Binder mutations against a putative Rosoideae methyltransferase

The target was a putative methyltransferase from Rosoideae, possibly a single domain of the protein. Its site combined a helix bearing hydrophobic residues and lysines, an exposed strand, and several loops rich in aromatic and basic side chains.

Target sequence: MHAEFTSQKSVEVENKNRNKVKGALEAYREILTKSEAQNCNWSYIKAAMDLKKQGKWVNKMKQVGSIAGVKVGDRFRHRAQLTIVGLHQQFTCGIDYMWRNDGKILATSIVDSGRYVNNLQSSDILIYSGQGGKSLFHKTKPTYQTKPTDQIMQGGNLALRNSKEEGTPIRVIRRLKHSKGSCYVYYGLYTVERVLQERQLGIMIYKFMLRRKSGQPELSFDSS

Starting minibinder, 86 residues: SKVTFNFDFFSEKDQKEILEMVKELQKNPESLKLLMSMAGLDPDLKLSDKQLLKFVARVYLEILDEPNDEDFDPNDMPDFKEVLES

Co-folded model of the target and the binder:
Amino acid sequence: MHAEFTSQKSVEVENKNRNKVKGALEAYREILTKSEAQNCNWSYIKAAMDLKKQGKWVNKMKQVGSIAGVKVGDRFRHRAQLTIVGLHQQFTCGIDYMWRNDGKILATSIVDSGRYVNNLQSSDILIYSGQGGKSLFHKTKPTYQTKPTDQIMQGGNLALRNSKEEGTPIRVIRRLKHSKGSCYVYYGLYTVERVLQERQLGIMIYKFMLRRKSGQPELSFDSS
Amino acid sequence: SKVTFNFDFFSEKDQKEILEMVKELQKNPESLKLLMSMAGLDPDLKLSDKQLLKFVARVYLEILDEPNDEDFDPNDMPDFKEVLES
Repeated sequence: MHAEFTSQKSVEVENKNRNKVKGALEAYREILTKSEAQNCNWSYIKAAMDLKKQGKWVNKMKQVGSIAGVKVGDRFRHRAQLTIVGLHQQFTCGIDYMWRNDGKILATSIVDSGRYVNNLQSSDILIYSGQGGKSLFHKTKPTYQTKPTDQIMQGGNLALRNSKEEGTPIRVIRRLKHSKGSCYVYYGLYTVERVLQERQLGIMIYKFMLRRKSGQPELSFDSS
Repeated sequence: SKVTFNFDFFSEKDQKEILEMVKELQKNPESLKLLMSMAGLDPDLKLSDKQLLKFVARVYLEILDEPNDEDFDPNDMPDFKEVLES
């Protein structure tokens, strides 16, 4: 098999995988359009559940690395779409992880609620806070309140530390907020470079310094 | 418990949507199992009525668009173990 033929076959596989992802999202959108006639906030969760019942979620096995058919810079309106396409298979937690055959957990992806990215140099490094222990202050809907306690190296925090030790990549999705709502953007693969401890509001928290892997497409900002 | 849940902080509209979903899931155990699986919980875990309300309310917070809170971090929300123990 010569290089040009191999390159054409790789493009065909990528297009097939891309079409699978687009097809799942189109099917989701069709169901969602029908449910939006009910004008309820549950509509996109119900659409995602219905799509799963039809067997139309893609890339369903948890995995480290890139996801077939999903490109850096892809945008998603709803958190549930990340799961439909296999980017992040935890609906509520920002850290997703998988069990390796030996029982070790490895992080697969994170959802960062960082702000609007305006500078490409600042996108190479992400400081991600560990989970647990913090007081929850929600200015408009303080439906949960927590007493501060030190974070523990378990669950998602442990998964990120293990990913540092193993050198395995982590998919990063950022939630970007706009005046008209928000969306989720796939930023590509990062590795955990450092695990730090920091005192914040009277408790010890973990900070994970992630560096974006080289050789990935540059993110374009929609300032143009 | 380290977590305090206050249902009354939801608006009346939001309270109604949460309670309607609770009722729907009570009538449809397979849908409840699916939603629990989507949330990363063991779908065979049995929830009390109080725990079901807390679970559904926690999921509902994820589906609300909160564009005015730039400091909101999903990792600051209680996980489902913390929610169920609250």

All structures and changes in binding were computed, and none was checked by experiment.

In the starting model, the binder's first strand and flanking residues paired with the backbone of target T143 to K147. Its first three helices gathered around target W42, M49 and F91, and an acidic loop reached toward target Y128 and K134. This design was the first baseline, and each mutant was built from and compared with the baseline current at the time. Mutations always refer to the binder.

I63W/E66S was predicted to be neutral. In the third helix, I63 had rested against target N41, W42, Y44, I45 and F91. Tryptophan kept I45 and F91 but exchanged the others for target R79 and A80, while position 66 stayed marginal. The exchange may have been an even one, although neither mutation was tested alone.

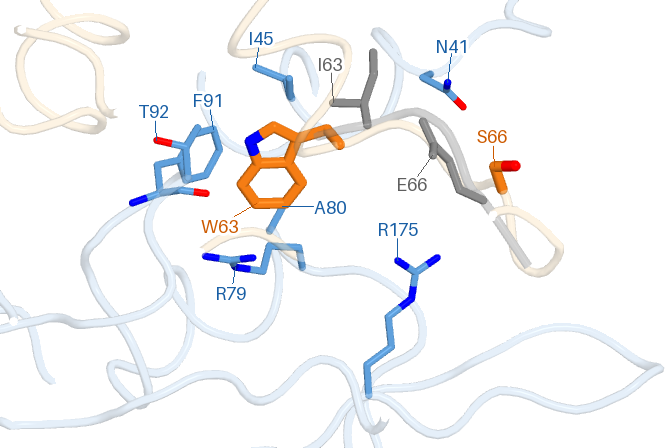
I63W/E66S, with old side chains in gray, new ones in orange, and target residues including I45, R79 and F91 in blue. Each close-up shows one of several predicted models, with close polar atoms joined by dashes; the text goes by what most predictions agree on, which may be fewer bonds.

L64F was expected to hurt binding. The leucine, also in the third helix, had lain against target K141, whereas phenylalanine met target W42. The backbone hydrogen bond between binder K2 and target K147 disappeared, suggesting that accommodating the ring disturbed the fit elsewhere.

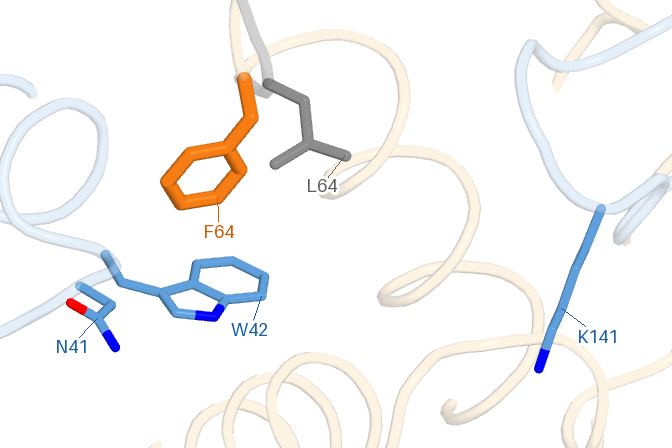
L64F beside target N41, W42 and K141.

K13D made no appreciable difference to predicted binding. This first-helix lysine had only grazed target N41, and aspartate found no lasting partner. The position was probably too peripheral for a charge reversal to matter.

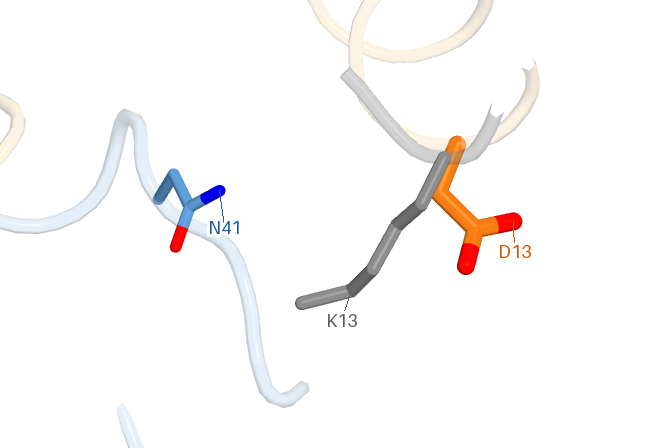
K13D with target N41.

F9M was predicted to be beneficial and became the baseline. In the loop after the binder's strand, both side chains lay against target P142 and T143, so the partners alone did not explain the gain. Flexible methionine may have fitted that surface better than a rigid ring. Farther away, binder E66 gained contact with target R79, and binder D73 with target S113.

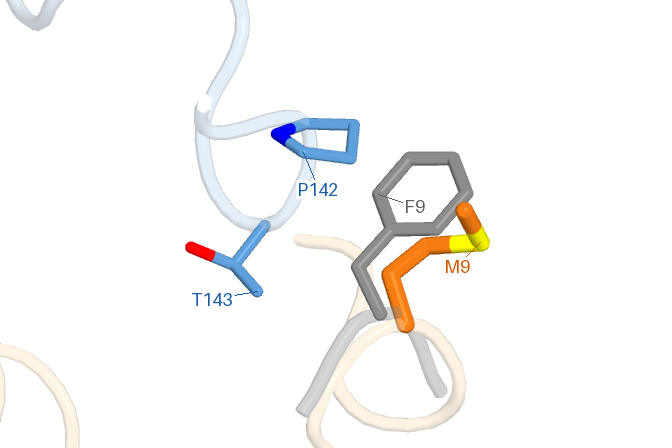
F9M at target P142 and T143, with the old binder laid onto the new pose.

The F5S/L25F mutant was far less likely to bind, by the model. F5, in the binder's strand, had leaned on target Y144, and serine lost that contact. Binder K2 and V3 also lost contacts along target T146 to T149. In the first helix, F25 reached target M49, where leucine had made no steady contact. Loss of an aromatic anchor for the strand was a plausible cause, but the two mutations were not separated.

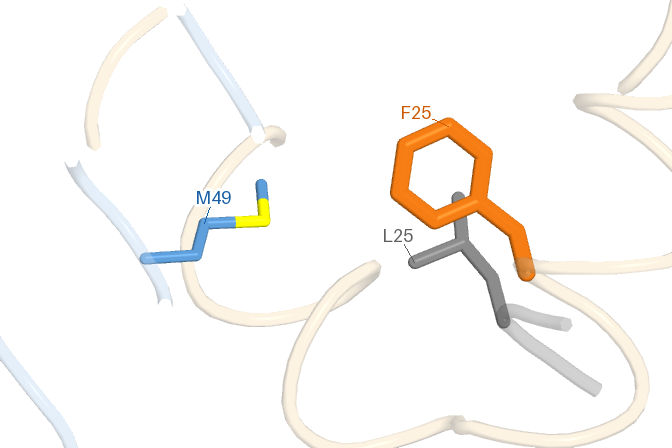
L25F beside target M49.

A39L was predicted to be deleterious. The second-helix alanine had just brushed target Q90 and T92. Leucine pressed against target F91 and T92, but the binder shifted and its E17 lost hold of target N41. There may have been too little room for the larger side chain.

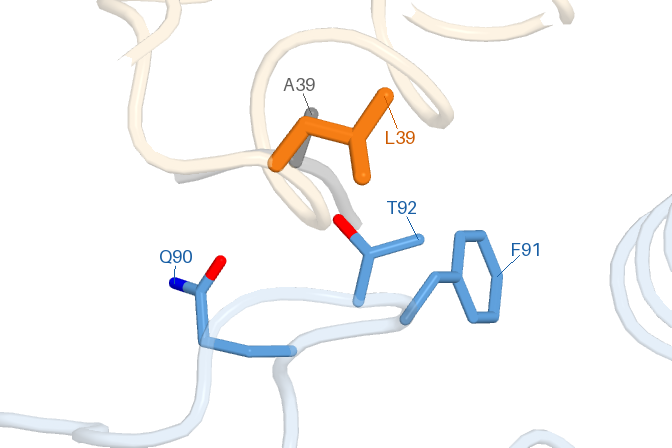
A39L among target Q90, F91 and T92.

E82K was also expected to hurt. Neither residue at this fourth-helix position made steady contact with the target, yet the pose moved and binder K2 and V3 lost contacts with target T146, K147 and T149. Direct contacts offered no explanation, though added positive charge may have been unwelcome near such a basic target.

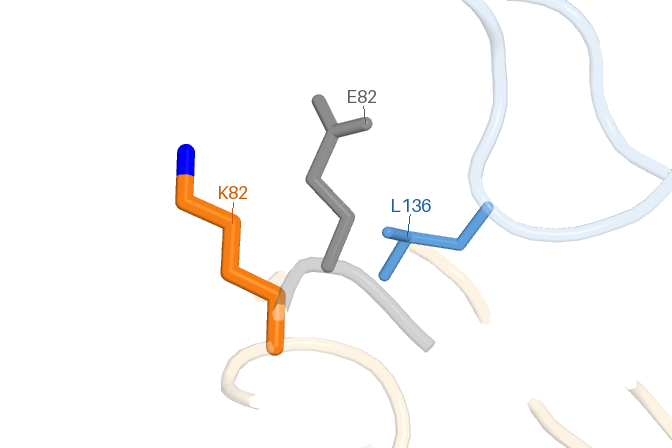
E82K with target L136.

M9V made binding less likely in the model, so methionine stayed. Valine still touched target P142 but no longer T143, and binder E66 lost its contacts with target R79 and Y184. Taken with the earlier phenylalanine, this suggested that position 9 needed both reach and flexibility, which a short, branched side chain lacks.

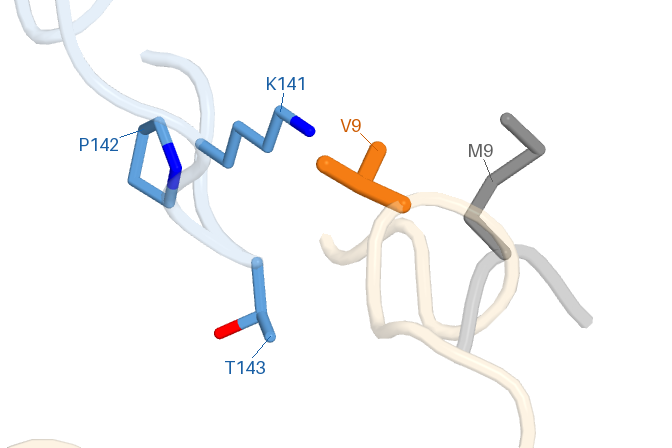
M9V next to target K141, P142 and T143.

L34I/I63Y was expected to help, and both mutations joined F9M in the baseline. In the second helix, isoleucine kept leucine's contacts with target M49 and K52 and added K53. Y63 remained against target W42, Y44 and I45, gave up N41 and F91, and formed hydrogen bonds to the backbone of target W42 and, through its own backbone, to target Y44. Tyrosine can supply both a packing surface and a polar group, but this mutant alone could not assign the credit.

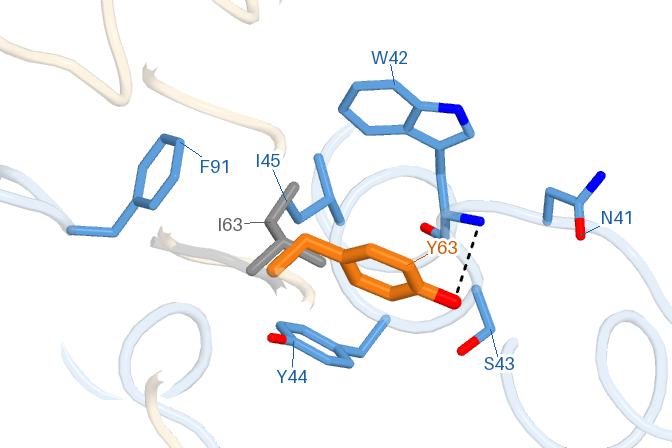
I63Y among target N41 to I45 and F91.

Reverting one of the pair with I34L was predicted to be deleterious. Leucine again met target M49 and K52 without K53, and binder V59 and E62 lost contact with target F91. This isolated a contribution from I34, at least alongside Y63, and it was retained. Because the two side chains are isomers, shape was the likely reason.

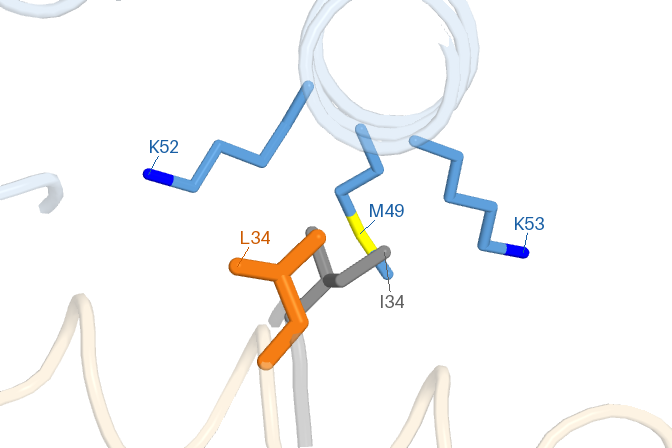
I34L against target M49, K52 and K53.

With K2Y, the model found binding about as likely as before. Lysine near the binder's N terminus had only skimmed target Q145 to K147 in this baseline. Tyrosine settled against target T146 and made a backbone hydrogen bond with K147, but the closer contact brought no clear advantage and was not carried forward.

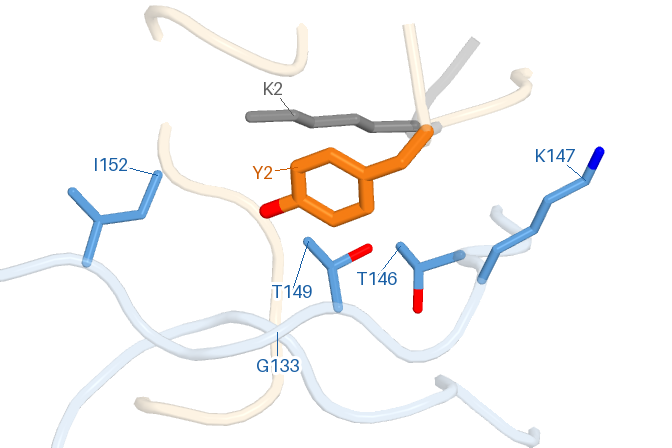
K2Y near target T146, K147 and T149.

D76Q/D79Y, in the acidic loop, was expected to hurt. D76 had formed salt bridges with target R115 and K134 and a hydrogen bond with target Y116. Glutamine replaced these with just a backbone hydrogen bond to target S135. Y79 engaged target C93 and Q131, which aspartate had scarcely reached. The lost charge pairing may have outweighed the new packing, though neither mutation was examined singly.

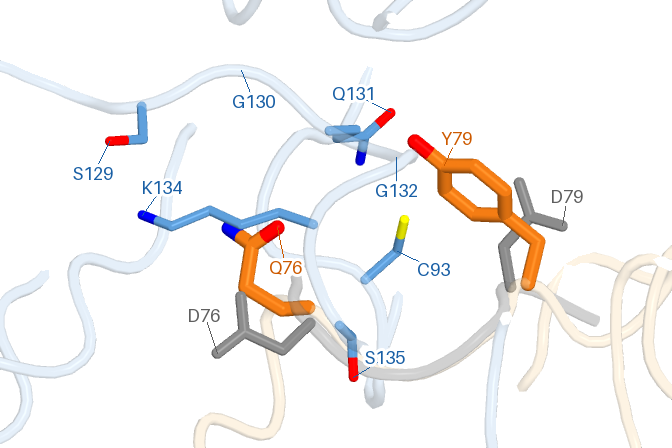
D76Q/D79Y with target C93, Q131, K134 and S135.

F72T was predicted to be neutral. In the same loop, phenylalanine had made only glancing contact with target S113, H138 and R175, and threonine was similarly loose near target S113 and R115. The ring appeared to contribute little, and the baseline stood.

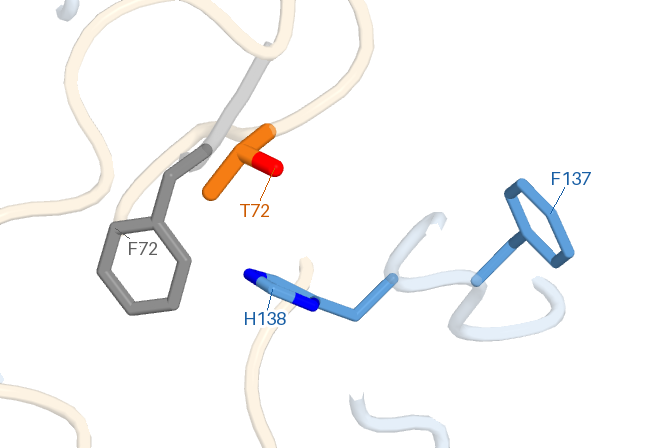
F72T near target F137 and H138.

P67L made the design more likely to bind, by the model, and entered the baseline. Proline at the end of the third helix had made a backbone hydrogen bond to target S182, whereas leucine had no steady target contact. Its neighbors rearranged: binder E66 came against target Y44, and binder D69 traded a backbone hydrogen bond to target R175 for a salt bridge with it and a hydrogen bond to S182. Removing proline's backbone constraint may have let these acidic residues settle more favorably.

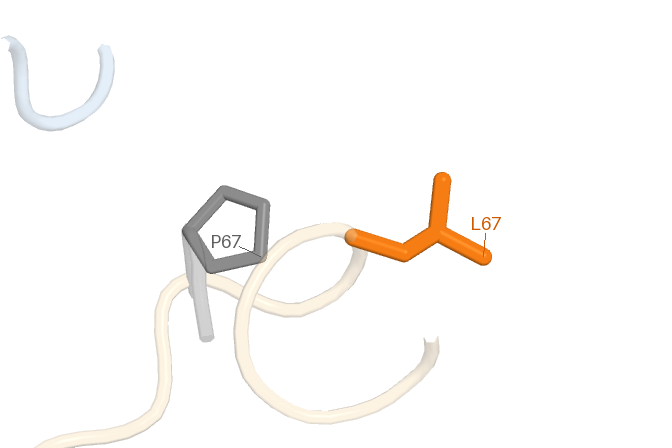
P67L, with the old binder laid onto the new pose and no target residue close enough to draw.

F72Y was expected neither to help nor to hurt. Tyrosine added faint contacts with target R79 and Y184 to those with S113, R115 and R175, while binder D76 lost its salt bridge to target R115. As with threonine, the result pointed to a tolerant position.

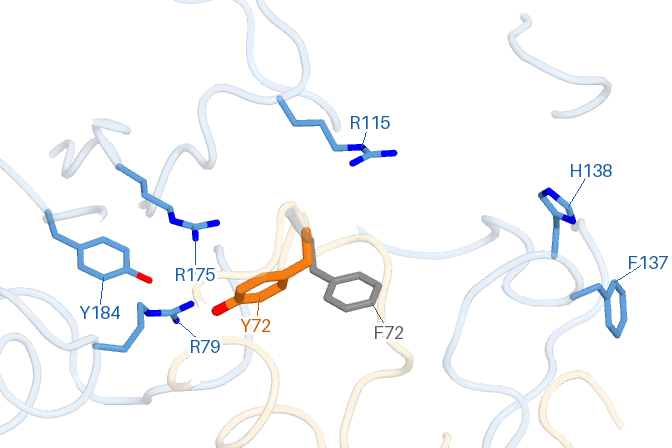
F72Y among target R79, R115, H138, R175 and Y184.

L61Q was predicted to be neutral and was not kept. The third-helix leucine had rested on target Y144, while glutamine lay along target K141 and hydrogen-bonded to T143. The new interactions may have roughly repaid the lost hydrophobic contact.

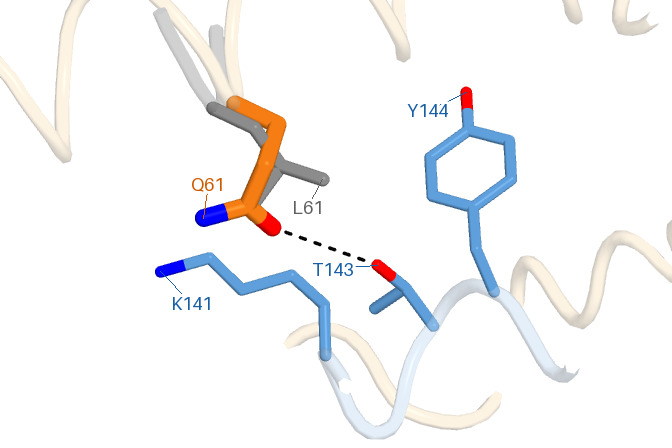
L61Q beside target K141, T143 and Y144.

The best design overall carried F9M/L34I/I63Y/P67L. By the model it was far more likely to bind than the start, and its interface was predicted with confidence.

Final sequence: SKVTFNFDMFSEKDQKEILEMVKELQKNPESLKILMSMAGLDPDLKLSDKQLLKFVARVYLEYLDELNDEDFDPNDMPDFKEVLES

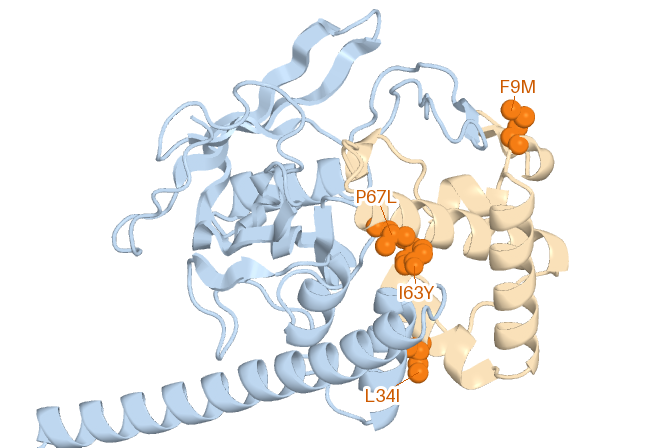
The final complex, with the target in pale blue, the binder in pale orange and the side chains of F9M/L34I/I63Y/P67L as orange spheres.

The predictions favored a binder that held three parts of this target together. Along target P142 to K147, they favored backbone pairing, a long, flexible side chain at binder position 9, and hydrophobic cover for target Y144, probably including binder F5. Around the target helix and F91, binder M21, L35, M38 and V59 supplied a nonpolar surface, with isoleucine preferred to leucine at 34 and alanine to leucine at 39. Tyrosine fitted at binder position 63, though its separate benefit was not established. At the target's basic patch, the favored arrangement placed binder D69 against target R175 and binder D76 against target R115 and K134, with leucine replacing proline at 67.

The predictions disfavored valine at binder position 9, phenylalanine at 64 and lysine at 82, along with the paired mutations that removed F5 or D76. The substitutions tried at binder positions 2, 13, 61 and 72 were tolerated but offered no predicted gain.